Student: A tryptophan, the only one in its chain, stands out in the binding site of this bacterial cupin domain-containing protein.

The target sequence is MISGPDGQAVFFRAAERFEVPPHAHGAQWGIVVTGMLHLTIDGEPATYEPGETYDIPGGAEHTAILEAGTCVIDVFEDPDRYSAK

The starting minibinder is NLFSDTLVVIPFGFKRLSKDEGLWLVEVLYKAYEKVLEEFKDEEEKKILKEMKKAIDRFAEKVMAQQ

How do they fit together?

Tutor: Every structure and outcome here is a computer prediction, with nothing measured in an assay. The binder's helices cover a hydrophobic patch including the target's Trp29, Ile73 and Val75, while its strand pairs with the target's strand from Gly7 to Arg13. Each design mutates the best binder so far, the parent sequence.

Student: With threonine 6 to aspartate and glutamate 51 to leucine, does the binder bind less well?

Tutor: Yes, far less well, the prediction says. Asp6 gains a salt bridge to the target's Arg13 but loses threonine's packing on Phe11. Leu51 only grazes the target's Thr34, where glutamate rested. The charge pair apparently cannot repay the lost packing, though either mutation could be responsible.

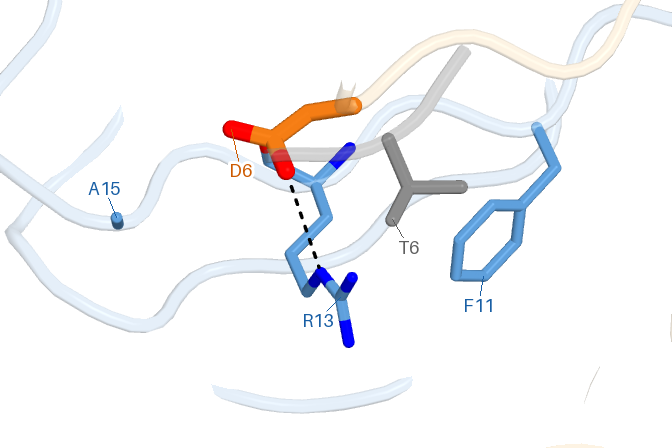
Threonine 6 to aspartate near the target's Phe11 and Arg13, with the old side chain gray, the new one orange and target residues blue. The close-ups each come from a single predicted structure, whose polar contacts are dashed; a bond that most other predictions lack is treated as absent in the text.

Student: How do valine 8 to isoleucine and alanine 55 to valine change affinity?

Tutor: They probably raise it, and this design becomes the parent sequence. Val55 packs against the target's Ile31, Val33 and Gly51, which alanine hardly reached, plausibly filling a hydrophobic gap. The strand also slips by two residues, so position 8 pairs with the target's Arg13 instead of Phe11. Neither mutation can take sole credit.

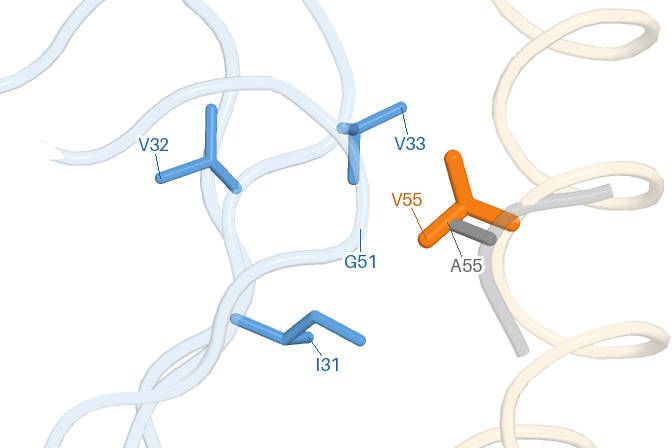
Alanine 55 to valine beside the target's Ile31, Val33 and Gly51.

Student: Is phenylalanine 12 to valine with arginine 16 to lysine an improvement?

Tutor: No, it is predicted to be roughly equal. Position 12 moves its backbone hydrogen bond from the target's Ala9 to Gly7. Lys16 gives up arginine's hold on the target's Ile2 and Pro5, but the binder's Phe14 takes over there, perhaps compensating.

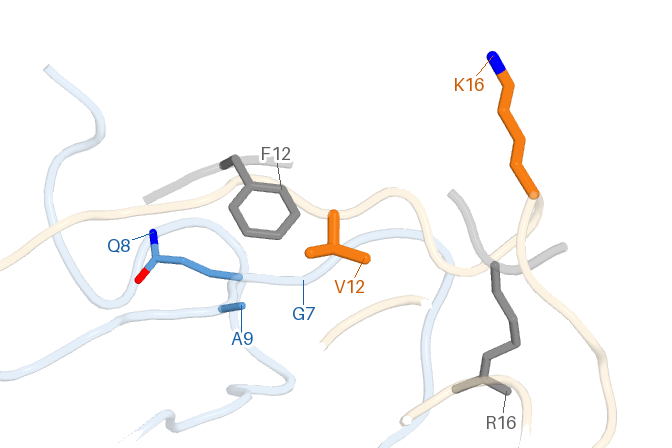
Phenylalanine 12 to valine and arginine 16 to lysine, overlaid, with the target's Gly7, Gln8 and Ala9.

Student: Do valine 9 to isoleucine and isoleucine 10 to leucine make a better or a worse binder?

Tutor: Neither; predicted binding stays comparable. Position 9 keeps the target's Tyr82 and trades Phe12 for Gln8, while position 10 pairs with the target's Ala9 instead of Phe11. These similar hydrophobic side chains seem to preserve pairing even as the strand slides.

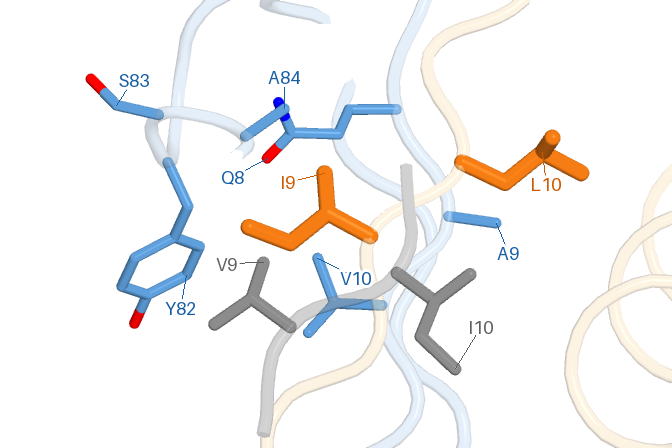
Valine 9 to isoleucine and isoleucine 10 to leucine, overlaid, near the target's Gln8, Ala9 and Tyr82.

Student: Do isoleucine 10 to histidine and lysine 15 to phenylalanine damage the interface?

Tutor: Yes, binding likely suffers badly. The binder shifts, and His10 hydrogen-bonds to the target's Asp6, abandoning isoleucine's pairing with Phe11. Phe15 merely brushes the target's Asp55, having left Pro5 and Asp6. A polar ring may suit this strand position poorly, though both mutations are suspects.

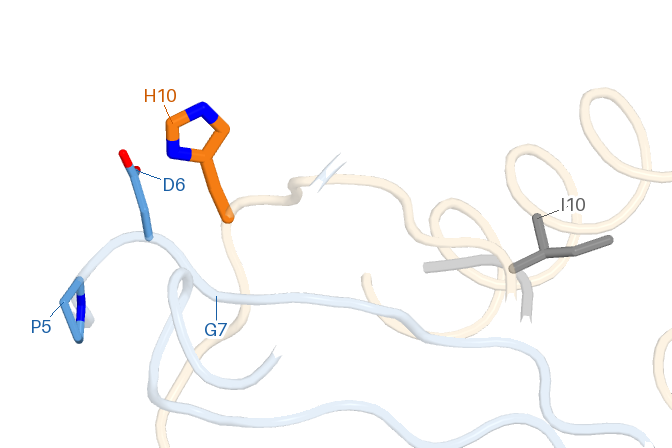
Isoleucine 10 to histidine, overlaid, near the target's Pro5, Asp6 and Gly7.

Student: True or false: with phenylalanine 3 to leucine and leucine 7 to isoleucine, the binder no longer binds as well.

Tutor: False; it is expected to bind about as well. Leu3 loses the target's Phe12 and Tyr82, and Ile7 keeps Phe12 while releasing Ala14 and Phe18. Those outer contacts appear dispensable.

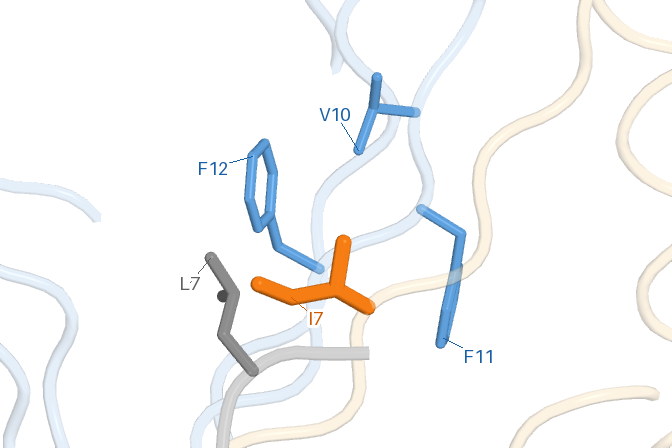
Leucine 7 to isoleucine, overlaid, beside the target's Val10, Phe11 and Phe12.

Student: Does the design with glutamate 45 to tyrosine and phenylalanine 59 to leucine bind less well?

Tutor: Yes, predicted binding is weaker. Phe59 spanned the target's Trp29, Ile31 and Thr53, whereas the smaller leucine reaches only Trp29. Tyr45, where glutamate skimmed the target's Arg13, now hydrogen-bonds to it and meets Phe11, but the binder's Phe40 loses Phe11. Either loss of aromatic packing could matter.

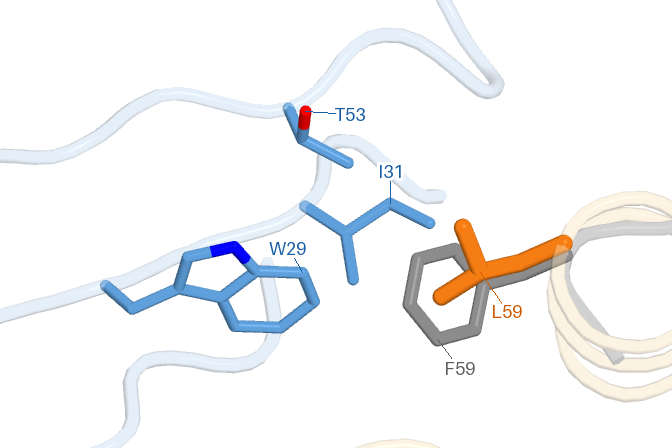
Phenylalanine 59 to leucine beside the target's Trp29, Ile31 and Thr53.

Student: What do leucine 2 to phenylalanine and isoleucine 10 to leucine do to affinity?

Tutor: They probably leave it unchanged. Position 2, previously without a lasting contact, reaches the target's Phe18, and Leu10 again pairs with Ala9 instead of Phe11. The binder's Trp24 and Phe59 lose some helix packing, possibly cancelling any gain.

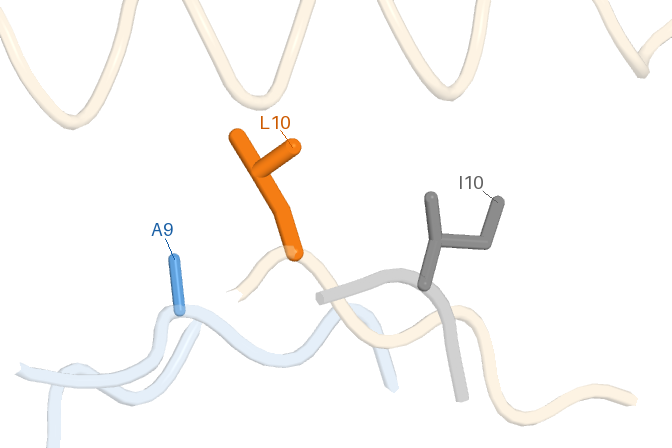
Isoleucine 10 to leucine, overlaid, at the target's Ala9.

Student: Does leucine 7 to alanine with phenylalanine 14 to tyrosine improve on the parent sequence?

Tutor: No, the two are modelled as about level. Even alanine at position 7 touches the target's Phe12, though not Ala14 or Phe18, so bulk seems optional there. Tyr14 leaves the target's Gly7, Gln8 and Val75 to rest on Pro5.

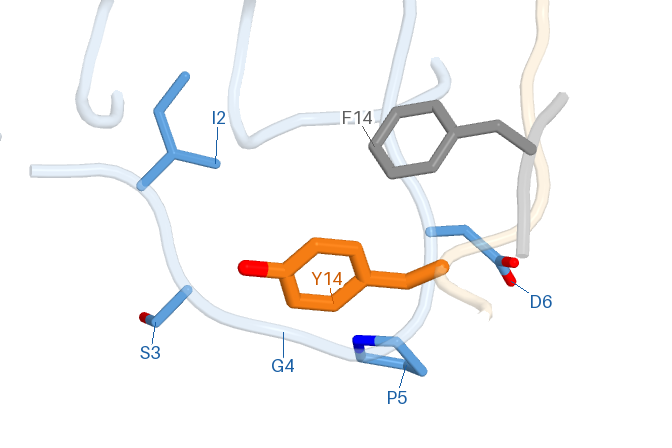
Phenylalanine 14 to tyrosine, overlaid, along the target's loop from Ile2 to Asp6.

Student: Is the binder better or worse with leucine 29 to alanine and glutamate 44 to glutamine?

Tutor: Worse, by prediction. The binder's Leu29 lay against the target's Trp29 and Ile73, and alanine scarcely reaches Ile73. Position 44 only skims the target's Arg13 either way, so a gap over the hydrophobic patch is the likelier cause.

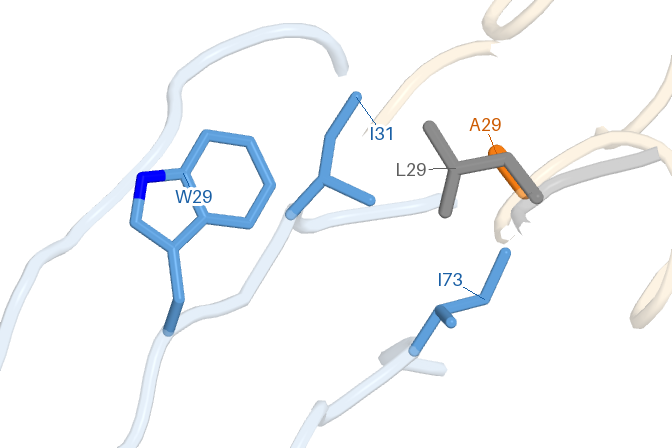
Leucine 29 to alanine facing the target's Trp29, Ile31 and Ile73.

Student: Is the interface harmed by phenylalanine 14 to tyrosine and lysine 15 to leucine?

Tutor: No, binding likely holds. Tyr14 again leaves the target's Gly7, Gln8 and Val75, while Leu15 settles on Pro5, which lysine only brushed. This binder loop seems able to rearrange at little cost.

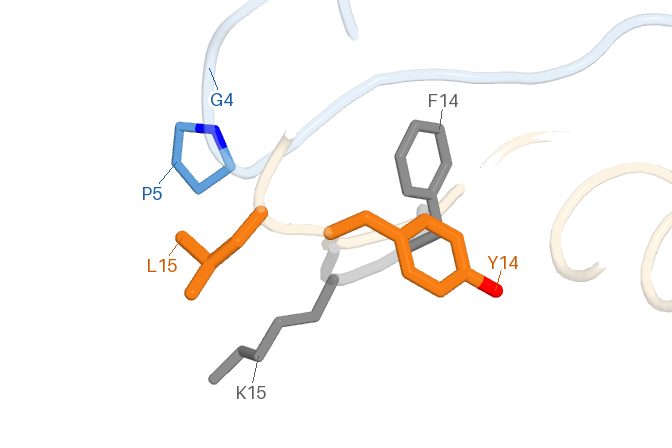
Phenylalanine 14 to tyrosine and lysine 15 to leucine, overlaid, near the target's Gly4 and Pro5.

Student: True or false: lysine 15 to proline with leucine 29 to lysine weakens binding.

Tutor: False; predicted binding is much the same. Pro15 sits closer against the target's Asp6, and Lys29 exchanges the target's Trp29 and Ile73 for Ile31. Lysine's long hydrocarbon stem may supply packing that alanine cannot.

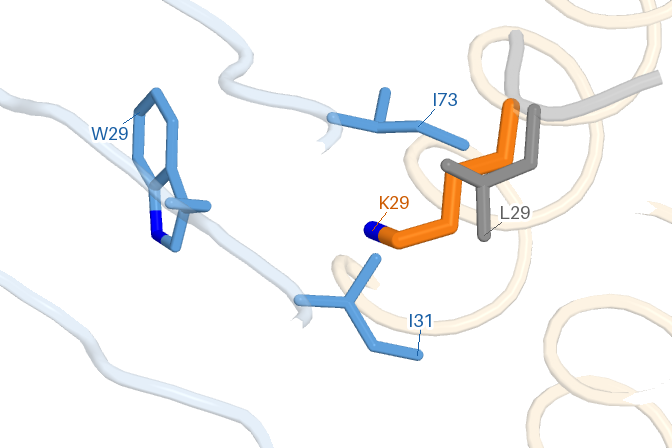
Leucine 29 to lysine facing the target's Trp29, Ile31 and Ile73.

Student: With arginine 16 to methionine and isoleucine 48 to arginine, is binding poorer?

Tutor: Yes, far poorer in the prediction, which finds no reliable placement for the binder. In the parent sequence, Arg16 holds the target's Ile2 and Pro5, and Ile48 nestles against Phe11, Arg13 and Cys71. Crowding a positive charge beside the target's Arg13 is a plausible cause, but there are no trustworthy new contacts to check.

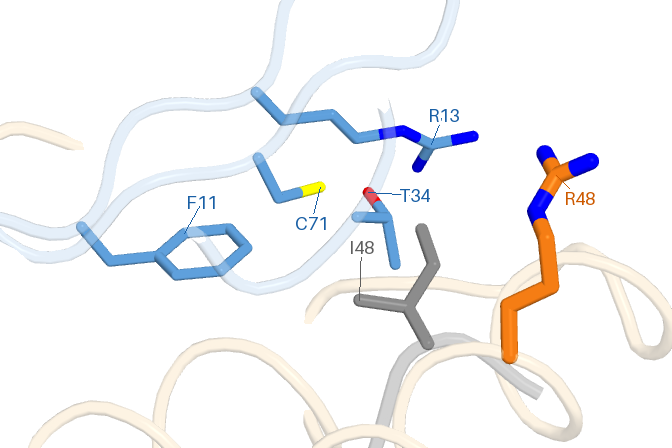
Isoleucine 48 to arginine, laid onto the earlier pose, among the target's Phe11, Arg13 and Cys71.

Student: How is affinity affected by phenylalanine 3 to tyrosine and phenylalanine 14 to tyrosine?

Tutor: It probably stays about the same. Tyr3 keeps the target's Phe12 but loses Tyr82, and Tyr14 moves its backbone hydrogen bond from the target's Gly7 to Pro5. The added hydroxyls bring no evident benefit.

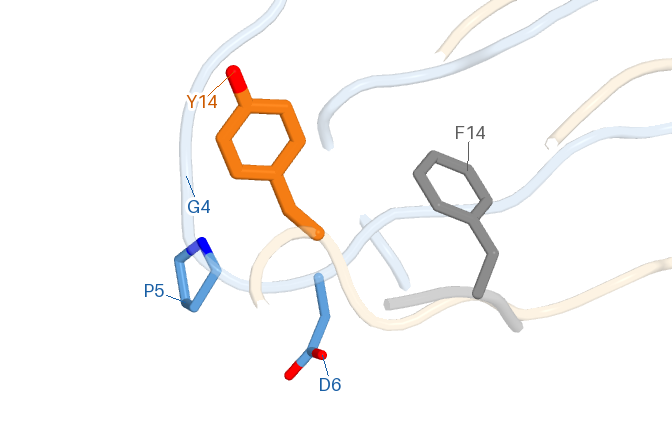
Phenylalanine 14 to tyrosine, overlaid, near the target's Gly4, Pro5 and Asp6.

Student: Is phenylalanine 14 to arginine with lysine 15 to alanine an improvement?

Tutor: Yes, a predicted improvement, and it becomes the parent sequence. Arg14 hydrogen-bonds to the target's backbone at Ile2 and Pro5, as Arg16 did before. The strand is back in its starting alignment, with the binder's Phe12 filling Phe14's former place at the target's Gly7, Gln8 and Val75. Ala15, like lysine, hardly touches Pro5. Arginine's long reach may secure the target's loop, though the mutations are not separated.

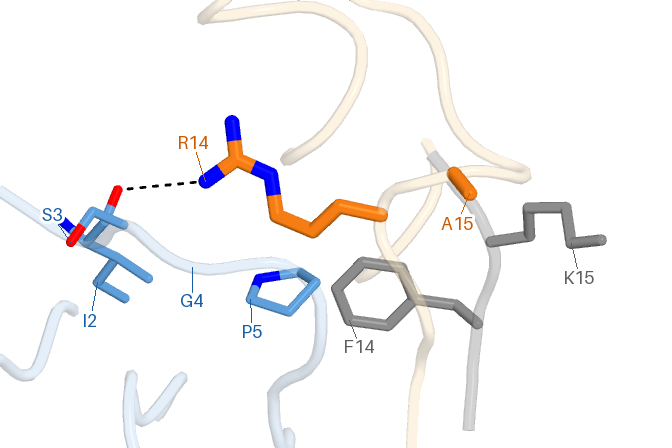
Phenylalanine 14 to arginine and lysine 15 to alanine, overlaid, along the target's Ile2 to Pro5.

Student: Do leucine 7 to glutamine and phenylalanine 12 to asparagine give a better or a worse binder?

Tutor: A much worse one, as modelled. Gln7 keeps leucine's contacts with the target's Val10, Phe12 and Tyr82. Asn12, however, loses the target's Gly7, Gln8 and Val75, and the binder's Arg14 loses its hydrogen bonds. Since valine was tolerated at position 12 in the earlier parent sequence, polarity may matter more than size.

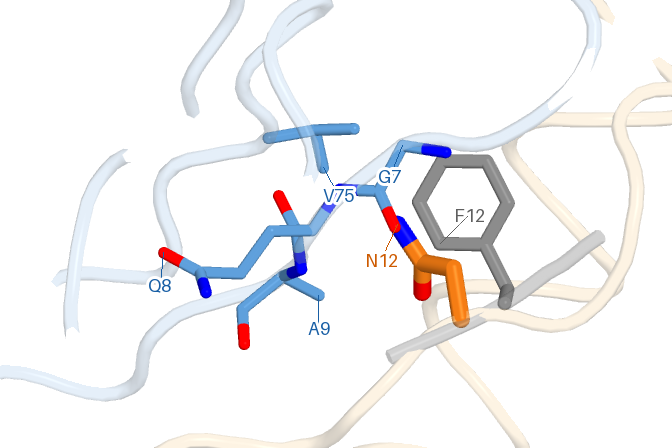
Phenylalanine 12 to asparagine near the target's Gly7, Gln8 and Val75.

Student: Do valine 36 to alanine and glutamate 44 to lysine hurt the interface?

Tutor: Yes, binding likely suffers. Ala36 no longer reaches the target's Phe11, and Lys44 loses glutamate's faint contact with Arg13. Lost packing or charge repulsion could each contribute, and a new salt bridge from the binder's Asp5 to the target's Arg13 does not make up the difference.

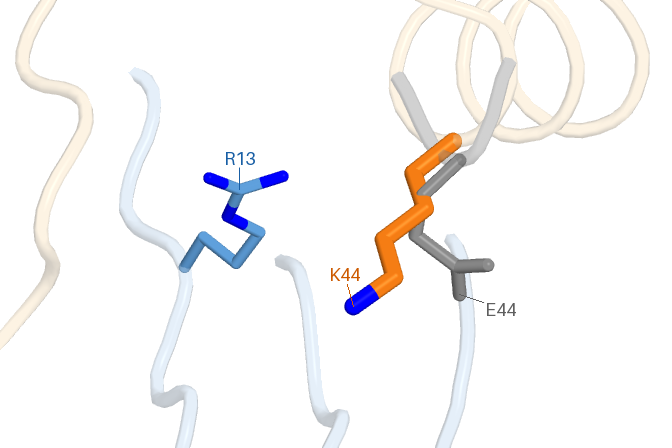
Glutamate 44 to lysine near the target's Arg13.

Student: True or false: with phenylalanine 40 to alanine and glutamate 44 to aspartate, the binder falls short of the parent sequence.

Tutor: True; predicted binding is far weaker. Ala40 loses the target's Phe11, and the binder's Thr6 comes off Arg13. Asp44 retains the charge and slight contact of glutamate, so the missing aromatic ring is the likelier cause.

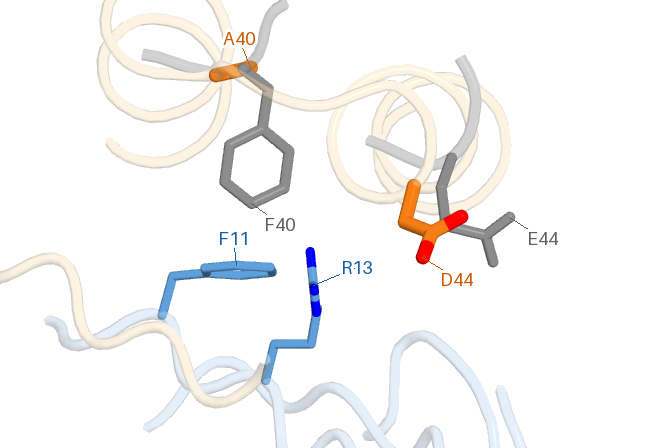
Phenylalanine 40 to alanine and glutamate 44 to aspartate near the target's Phe11 and Arg13.

Student: Which design is best overall?

Tutor: The one combining valine 8 to isoleucine, alanine 55 to valine, phenylalanine 14 to arginine and lysine 15 to alanine. It is predicted to bind better than the start, with a confidently modelled interface.

Its sequence is NLFSDTLIVIPFGRARLSKDEGLWLVEVLYKAYEKVLEEFKDEEEKKILKEMKKVIDRFAEKVMAQQ

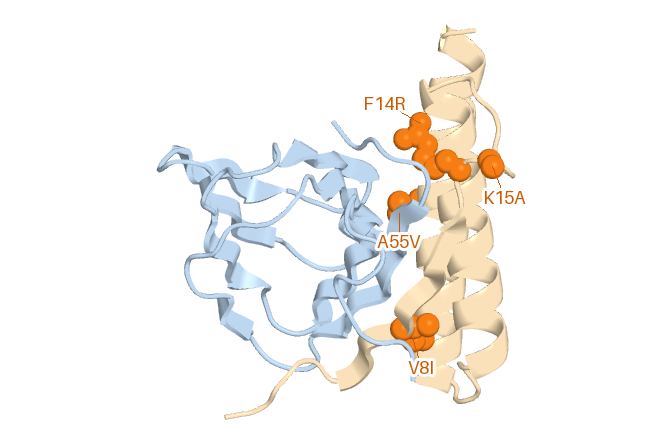
The final complex, with the target pale blue, the binder pale orange and side chains that differ from the start as orange spheres.

Student: What does this target want from a binder?

Tutor: The predictions favor a paired strand, with threonine at binder position 6, hydrophobic residues at 8, 10 and 12, and arginine at 14 reaching the target's loop backbone. They favor surrounding the target's Phe11 with the binder's Val36, Phe40, Ile48 and Met52, and covering the target's Trp29 patch with a long side chain at 29, valine at 55 and phenylalanine at 59. Binder positions 2, 3 and 7 look more forgiving.

Since the mutations come in pairs, individual roles remain inferences. Still, the predictions argue against polar residues at binder positions 10 and 12, positive charges near the target's Arg13, and shrinking the side chains that cover its Phe11 and Trp29.